The target is phosphopantetheine adenylyltransferase, an enzyme of coenzyme A biosynthesis, from the Terrabacteria group. The binder is a nanobody, numbered sequentially rather than by an antibody scheme. All structures and outcomes here are computed, not measured.

Target: MRALFPGSFDPVTQGHQDVLRRAALLFDEVVVCVMSNPNKSGRFPVAERLELLRAAATDLSNVTVDSHTGGLLVDYCRDRGIDVVIRGVRGGADLDYELPMARMNHELAGVETFFIAADPSLAHISSTLVTTMNQQGRVPER

Starting design: QVQLVETGGGLVQPGGSLRLSCTASGFTGPIFAMTWYRQAPGKQRELVAVITVTSGRTNYTDSVRGRFTISRDNTKNMVYLQMNSLKPEDTAVYYCNVNFSDSWGQGTQVTVSS

A model of the two together, with the target as the first chain:
């Protein structure tokens, strides 16, 4: 079973690394993919995000690092033979956001979503929130 | 258990220099990045410098570029910040971080008095 861990990873965090390592124990293959919007600059260039991701996954032999610009997640999944999408959730607010997306992806393309319960203290930070706040100096970390 | 210990802060006159040090322990998984942040009174903590562990590539926030240098000891989980040409606006508590984590030490105070 081949899984996708998608995100902006801008940058990858310890929380992302924890979710990825746990996913690598559960699935035969995991693709971790930087999903970037060409109209949004982000905090880190995609090349640097990929370098950091490769370093974060260096001891995981069943993990492949990829990037993708634009397009729909479900189209990526079809094109790469992805069976499952992995998302880390820390609590109810994450789930309120992620469930509608998971339902839509299933309806559009039959993609299943597996949620991994992330440690709240590993925070995330959605990569979007970290990028926006750190560029403006409003929130430390992530 | 993650532990981060920052040292090397102090009081310095404008134009002066300081070298900060940080030791890191207790991380699970490989360390892939080490960073320095700072937090001035009443402000949010901001990223100052980053070094990637594999390639040794560095980057800096614009306000410190050319004045500060991040480095690490290849044989230890230590990271350093050499701060030159210090300005009053560099006054803050400085924190190191590993892997862009939520784990923080107590930090080290840097005060640049005019």
């Amino acid at each position: 079973m081949r899984a996708l861990f998608p995100g902006s990873f801008d940058p990858v965090t310890q929380g992302h690394q924890d979710v990825l390592r746990r996913a690598a124990l559960l699935f035969d293959e995991v693709v971790v993919c930087v999903m970037s919007n060409p109209n949004k600059s982000g905090r880190f260039p995609v090349a640097e995000r990929l370098e950091l991701l490769r370093a974060a996954a260096t001891d995981l032999s069943n993990v492949t690092v990829d990037s993708h610009t634009g397009g729909l997640l479900v189209d990526y999944c079809r094109d790469r033979g992805i069976d499952v999408v992995i998302r880390g959730v820390r609590g109810g607010a994450d789930l309120d956001y992620e469930l509608p997306m998971a339902r839509m992806n299933h309806e559009l393309a039959g993609v299943e979503t597996f949620f991994i319960a992330a440690d709240p203290s590993l925070a995330h930070i959605s990569s979007t929130l970290v990028t926006t706040m750190n560029q403006q100096g409003r929130v430390p970390e992530r | 258990q993650v532990q981060l210990v920052e040292t090397g802060g102090g009081l310095v006159q404008p134009g002066g220099s300081l070298r900060l040090s940080c030791t890191a322990s207790g991380f699970t998984g490989p360390i892939f990045a080490m960073t320095w942040y700072r937090q001035a009174p009443g402000k949010q903590r901001e990223l100052v410098a980053v070094i990637t562990v594999t390639s040794g590539r560095t980057n800096y926030t614009d306000s410190v570029r050319g004045r500060f240098t991040i480095s690490r000891d290849n044989t230890k989980n230590m990271v350093y910040l050499q701060m030159n040409s210090l300005k009053p606006e560099d006054t803050a508590v400085y924190y190191c971080n590993v892997n862009f984590s939520d784990s923080w030490g107590q930090g080290t105070q840097v005060t640049v008095s005019s």

In CDR1, the binder's Phe32 lies against target Val12, Thr13, Gln17, Leu52, Ala55 and Ala56. In CDR2, Ser55 hydrogen-bonds to target Glu51 and Arg57 forms a salt bridge with it. In CDR3, Asn99 bonds to target Gln14 and Gln17, Phe100 rests against target Pro11, Thr13 and Phe44, and Asp102 reaches target Ala123. This is the first working design.

## Step 1: Gly29→Phe

Gly29, in CDR1, only grazes target Gln17 and Arg21. If it becomes Phe, predicted binding drops sharply. No reliable pose emerges, so contacts cannot explain the loss. Gly29 stays.

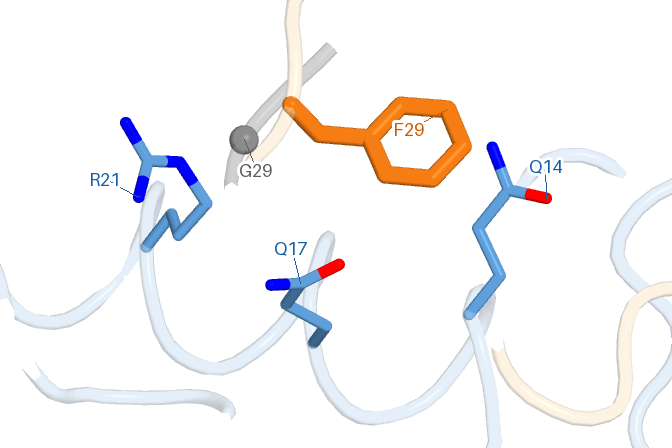
Gly29→Phe overlaid on the earlier pose near target Gln14, Gln17 and Arg21, with the old side chain gray, the new orange and target residues blue. In every panel, a dashed line is a polar contact in that particular model; only those that persist from model to model count as bonds in the text.

## Step 2: Val53→Thr

Val53, in CDR2, has no lasting target contact. Against the working design, the Thr variant roughly ties on predicted affinity. The pose shifts and neighboring Thr54 meets target Ala55, but Thr53 stays off the interface, probably why its hydroxyl matters little. Val53 stays.

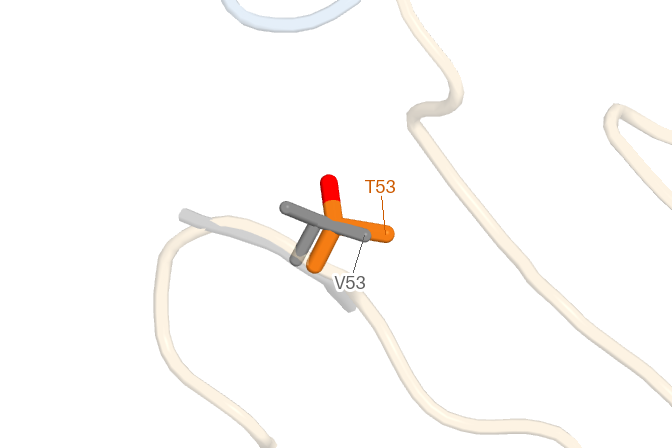
Val53→Thr, with no target residue close enough to draw.

## Step 3: Pro30→Lys

Pro30, in CDR1, touches target Thr58 and Asp59, and its backbone hydrogen-bonds to target Gln17. With Lys here, modelled binding stays about where it was. Lys keeps those contacts, the backbone bond needing no particular side chain. As the pose shifts, gains at target Phe44, Glu48 and Glu51 may offset losses at target Leu52. Pro30 stays for this step.

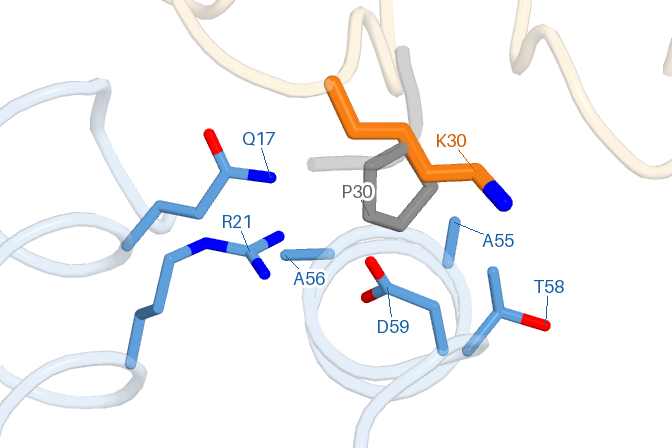
Pro30→Lys near target Gln17, Thr58 and Asp59.

## Step 4: Asn99→Asp

Asn99 pairs backbone to backbone with target Gln14 and hydrogen-bonds to target Gln17. Bearing Asp, the binder is predicted to bind far less strongly, and its placement becomes uncertain. Asp keeps the shape but trades a hydrogen-bond donor for negative charge, which likely suits these glutamines poorly. Asn99 stays.

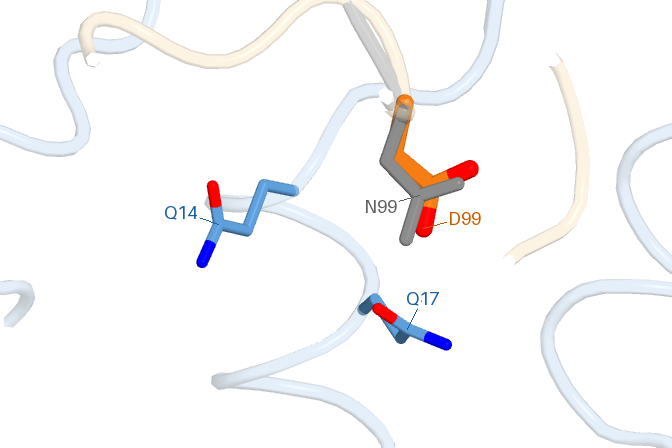
Asn99→Asp overlaid on the earlier pose beside target Gln14 and Gln17.

## Step 5: Pro30→Lys/Ser55→Thr

Pro30 contacts target Gln17, Thr58 and Asp59, while Ser55 bonds to target Glu51. What this pair does to predicted binding is strengthen it. Both positions keep their contacts. In a shifted pose, framework Leu47 meets target Phe44 and Thr54 meets target Ala55 and Thr58, though Phe32 loses target Leu52. Since Lys30 alone tied, Thr55 seems to make the difference, alone or with Lys30, perhaps by steadying CDR2 with its branched side chain. Both enter the working design.

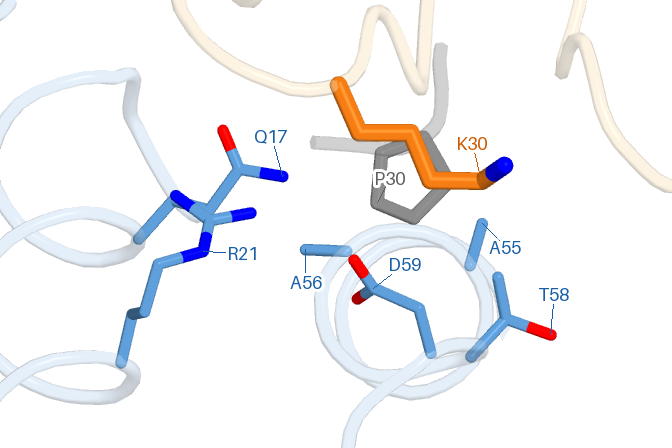
Pro30→Lys, one of the pair, near target Gln17, Thr58 and Asp59.

## Step 6: Gly29→Phe

Gly29 now has no persistent target contact. If Phe is applied on this background, computed binding falls steeply. No dependable pose forms, leaving the cause unclear. Gly29 stays.

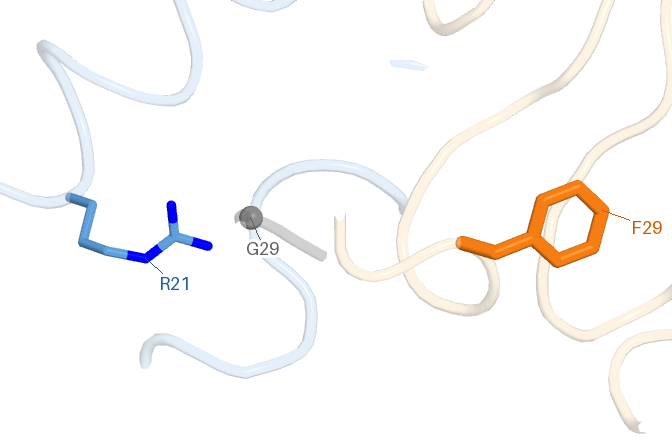
Gly29→Phe overlaid on the earlier pose near target Arg21.

## Step 7: Thr52→Met/Phe100→Leu

Thr52, in CDR2, brushes target Glu51, Leu52 and Ala55; Phe100 sits against target Pro11, Thr13, Phe44 and Leu52. Against the working design, this variant loses heavily on predicted affinity and lacks a credible pose. Leu may underfill the ring's site, but Met could also be responsible. Neither is kept.

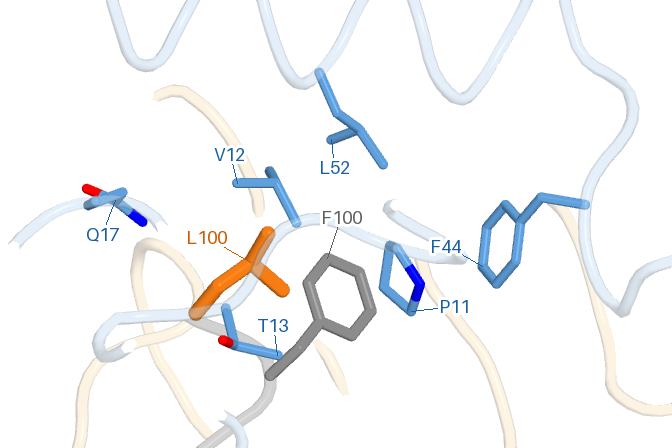
Phe100→Leu among target Pro11, Thr13, Phe44 and Leu52.

## Step 8: Asn99→Ile

Asn99 lies along target Gln14, their backbones bonded. When it comes to Ile, modelled binding gets much worse, with no trustworthy pose. A branched hydrocarbon offers no side-chain hydrogen bonds and may disturb the backbone pairing. Asn99 stays.

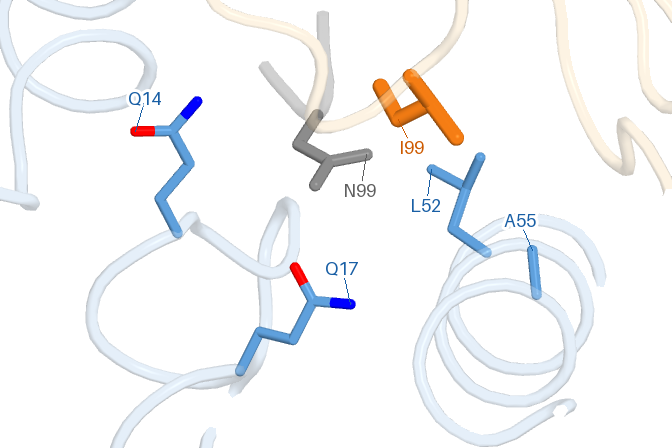
Asn99→Ile near target Gln14 and Gln17.

## Step 9: Phe32→Gly/Phe100→Val

Phe32 covers target Val12, Thr13, Gln17, Ala55 and Ala56; Phe100 covers target Pro11, Thr13, Phe44 and Leu52. Bearing both mutations, the binder is expected to bind far more weakly. It docks differently, with Gly32 just skimming target Ala55 and Val100 moving to target Gln14 and Ala56. Removing both rings probably strips out the hydrophobic core, though their shares cannot be separated. Both phenylalanines stay.

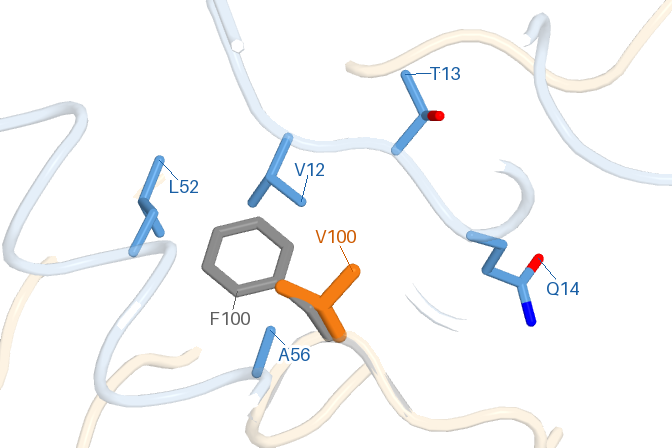
Phe100→Val, with the old binder overlaid on the new pose, near target Gln14 and Ala56.

## Step 10: Thr52→Ile

Thr52 makes only glancing contact with target Glu51, Leu52 and Ala55. Changing it to Ile strengthens predicted binding. The pose shifts, and Ile52 settles against target Glu51 and Leu52. It keeps threonine's branching while adding nonpolar reach, which plausibly suits the leucine and the glutamate's carbon stem. Ile52 joins the working design.

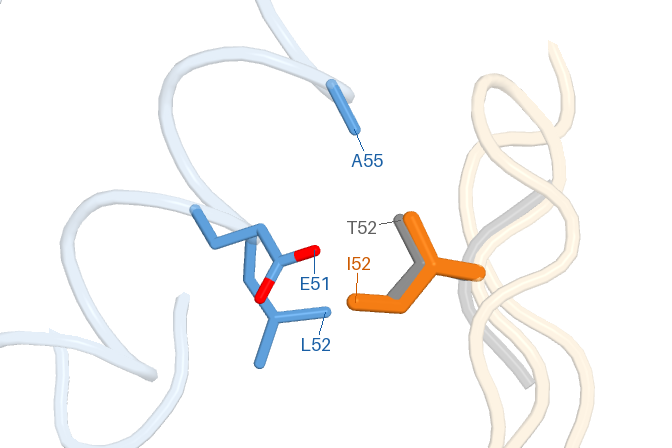
Thr52→Ile beside target Glu51, Leu52 and Ala55.

## Step 11: Ile52→Leu/Asn99→Arg

Ile52 leans on target Glu51 and Leu52; Asn99 bonds to target Gln14 and Gln17. If both mutations are applied, predicted binding plunges and no convincing pose remains. Earlier losses at position 99 make the long, charged Arg a suspect, but Leu is not tested alone. Neither is kept.

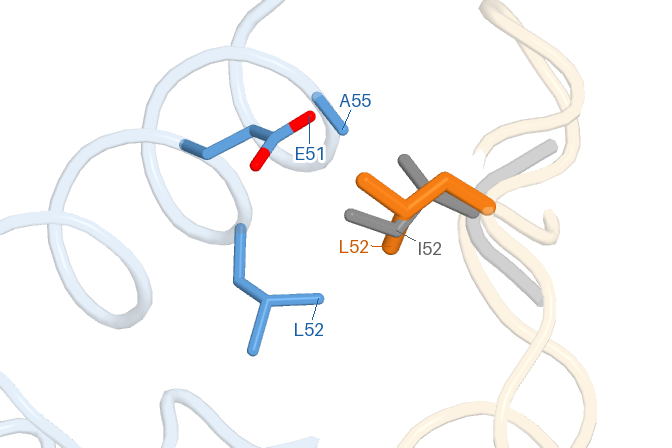
Ile52→Leu overlaid on the earlier pose near target Glu51, Leu52 and Ala55.

## Step 12: Phe100→Glu

Phe100 nestles among target Pro11, Thr13, Phe44 and Leu52. Against the working design, the Glu variant loses badly on computed affinity and cannot be placed reliably. Burying a carboxylate in this largely nonpolar site is probably costly, as is losing the ring. Phe100 stays.

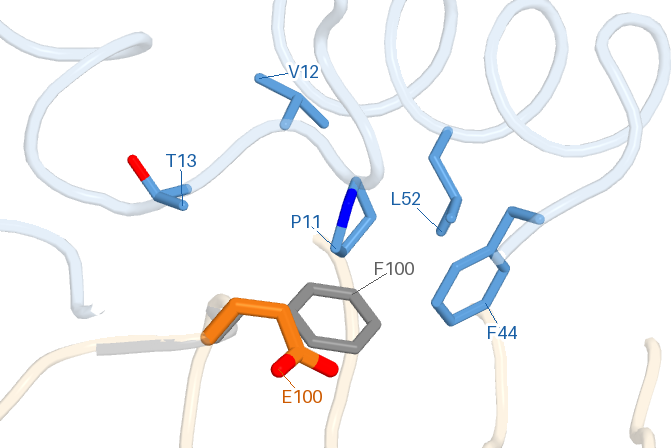
Phe100→Glu overlaid on the earlier pose among target Pro11, Thr13, Phe44 and Leu52.

## Step 13: Ile52→Glu

Ile52 contacts target Glu51 and Leu52. With Glu here, predicted binding gets worse. It still touches the leucine but brings negative charge close to target Glu51, and Thr54 loses target Ala55 and Thr58. Repulsion likely loosens CDR2. Ile52 stays.

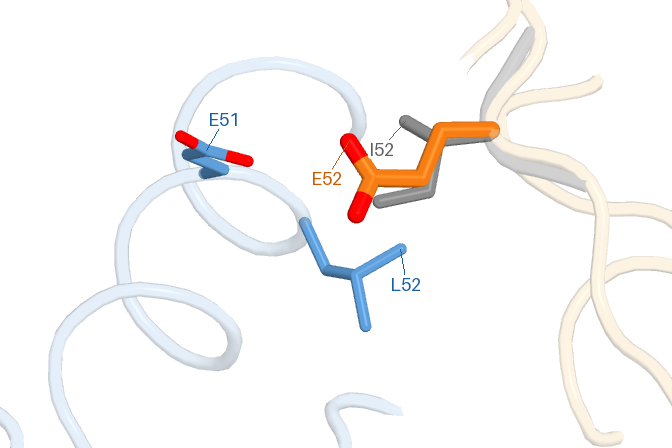
Ile52→Glu, with the old binder overlaid on the new pose, beside target Glu51 and Leu52.

## Step 14: Arg57→Lys/Asp102→Trp

Arg57 lies against target Glu51 in a salt bridge; Asp102 touches target Ala123 and His124, bonding to the latter's backbone. Bearing this pair, the binder binds less strongly in the model. Lys57 keeps the salt bridge, but both it and Ile52 lose their packing against target Glu51. Trp102 touches target His124 and Ile125 without the hydrogen bond. Either mutation could account for the decline, and neither is kept.

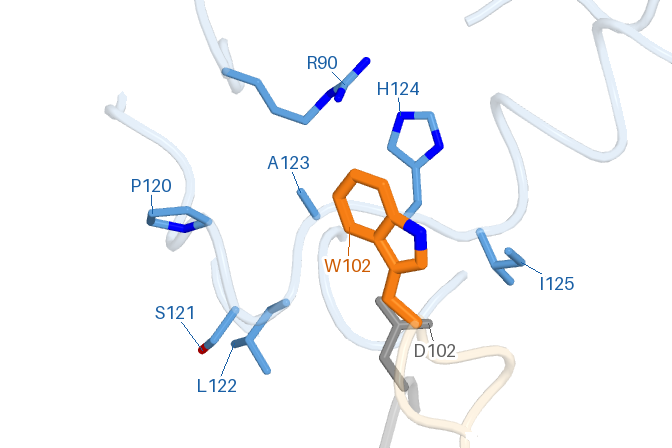
Asp102→Trp near target Ala123, His124 and Ile125.

## Step 15: Thr54→Ile

Thr54, in CDR2, rests against target Ala55 and Thr58. What Ile does to predicted binding is weaken it. The pose shifts and only the contact with target Thr58 survives, suggesting that the larger side chain fits this helix end less well. Thr54 stays.

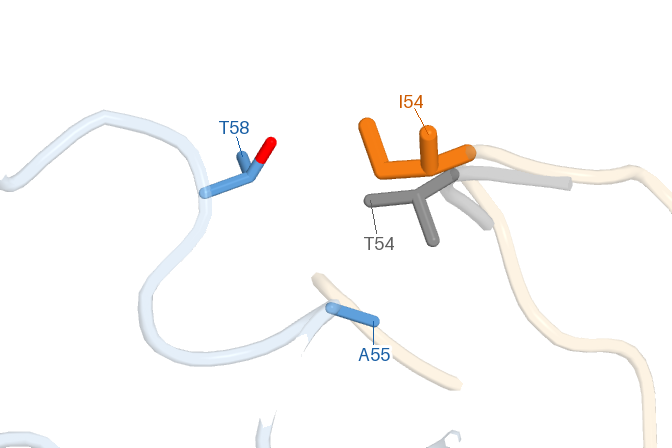
Thr54→Ile, with the old binder overlaid on the new pose, near target Ala55 and Thr58.

## Step 16: Gly29→Phe

Gly29 still holds no regular contact with the target. If it becomes Phe now, predicted binding rises sharply. The ring lies against target Gln14, while Lys30 loses target Thr58. Only Ile52 distinguishes this variant from that of step 6, so the pose accompanying Ile52 may let the ring cover the glutamine, though the contacts do not fully explain the reversal. Phe29 enters the working design.

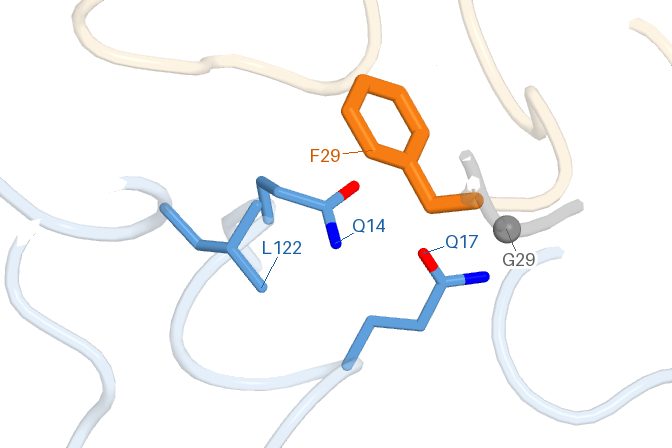
Gly29→Phe near target Gln14, Gln17 and Leu122.

## Step 17: Thr55→Gln

Thr55 by now only brushes target Glu51. Against the working design, the Gln variant loses on predicted affinity. Gln55 makes fuller contact with that glutamate, so contacts do not explain the loss; a compact, branched residue may support the loop better. Thr55 stays.

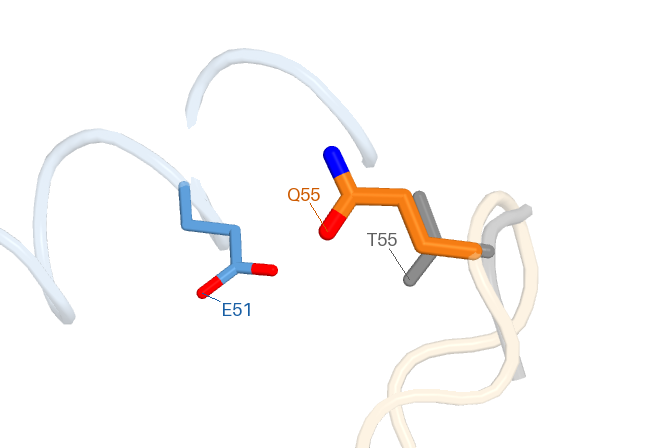
Thr55→Gln beside target Glu51.

## Step 18: Asn99→His/Phe100→Tyr

Asn99 hydrogen-bonds to target Gln14 and Gln17; Phe100 meets target Pro11, Thr13, Phe44 and Leu52. When it comes to this pair, modelled binding gets far worse, and no secure pose is found. His may disrupt the bonds, or the Tyr hydroxyl may crowd the nonpolar site. Neither is kept.

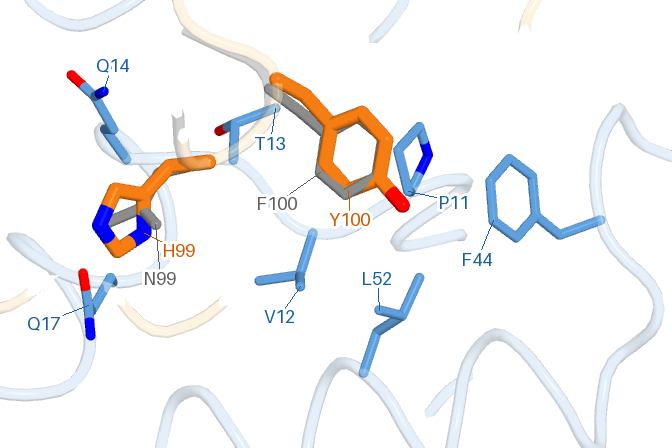
Asn99→His/Phe100→Tyr near target Pro11, Thr13, Gln14, Gln17, Phe44 and Leu52.

## What the predictions favor

The best design comes from step 16 and carries Gly29→Phe/Pro30→Lys/Thr52→Ile/Ser55→Thr. It is predicted to bind far better than the start, with a confidently modelled interface.

Final design: QVQLVETGGGLVQPGGSLRLSCTASGFTFKIFAMTWYRQAPGKQRELVAVIIVTTGRTNYTDSVRGRFTISRDNTKNMVYLQMNSLKPEDTAVYYCNVNFSDSWGQGTQVTVSS

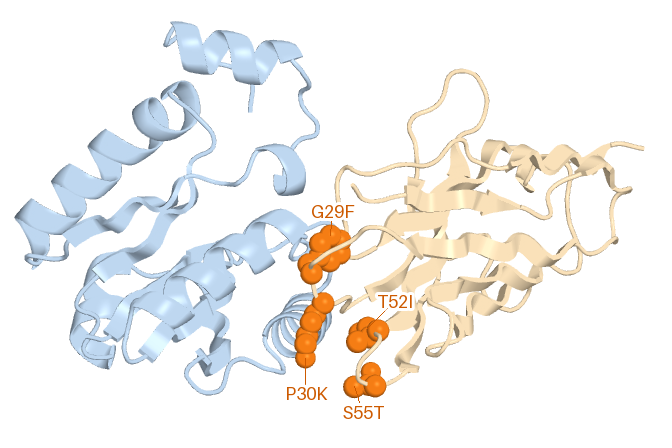
The final complex, with the target pale blue, the binder pale orange and the mutated side chains as orange spheres.

The predictions favor an aromatic core: binder Phe100 against target Pro11, Thr13, Phe44 and Leu52, and binder Phe32 against target Val12, Gln17, Ala55 and Ala56, although Phe32 is never mutated alone. Target Gln14 and Gln17 favor a small, neutral amide at binder position 99; every variant lacking Asn99 or Phe100 fares far worse. Binder Phe29 adds cover over target Gln14, but helps only in the background containing Ile52.

Along the target helix bearing Glu51, the favored binder residues are nonpolar Ile52, compact Thr54 and Thr55, and positively charged Arg57. At the edges, binder Leu47 meets target Phe44, while binder Lys30, Asn59 and Asp102 hydrogen-bond to target Gln17, Glu48 and His124, respectively.

The predictions argue against negative charge near target Glu51, at binder position 99 or in the Phe100 site, against shrinking both core rings, and against extra bulk at binder positions 54 and 55.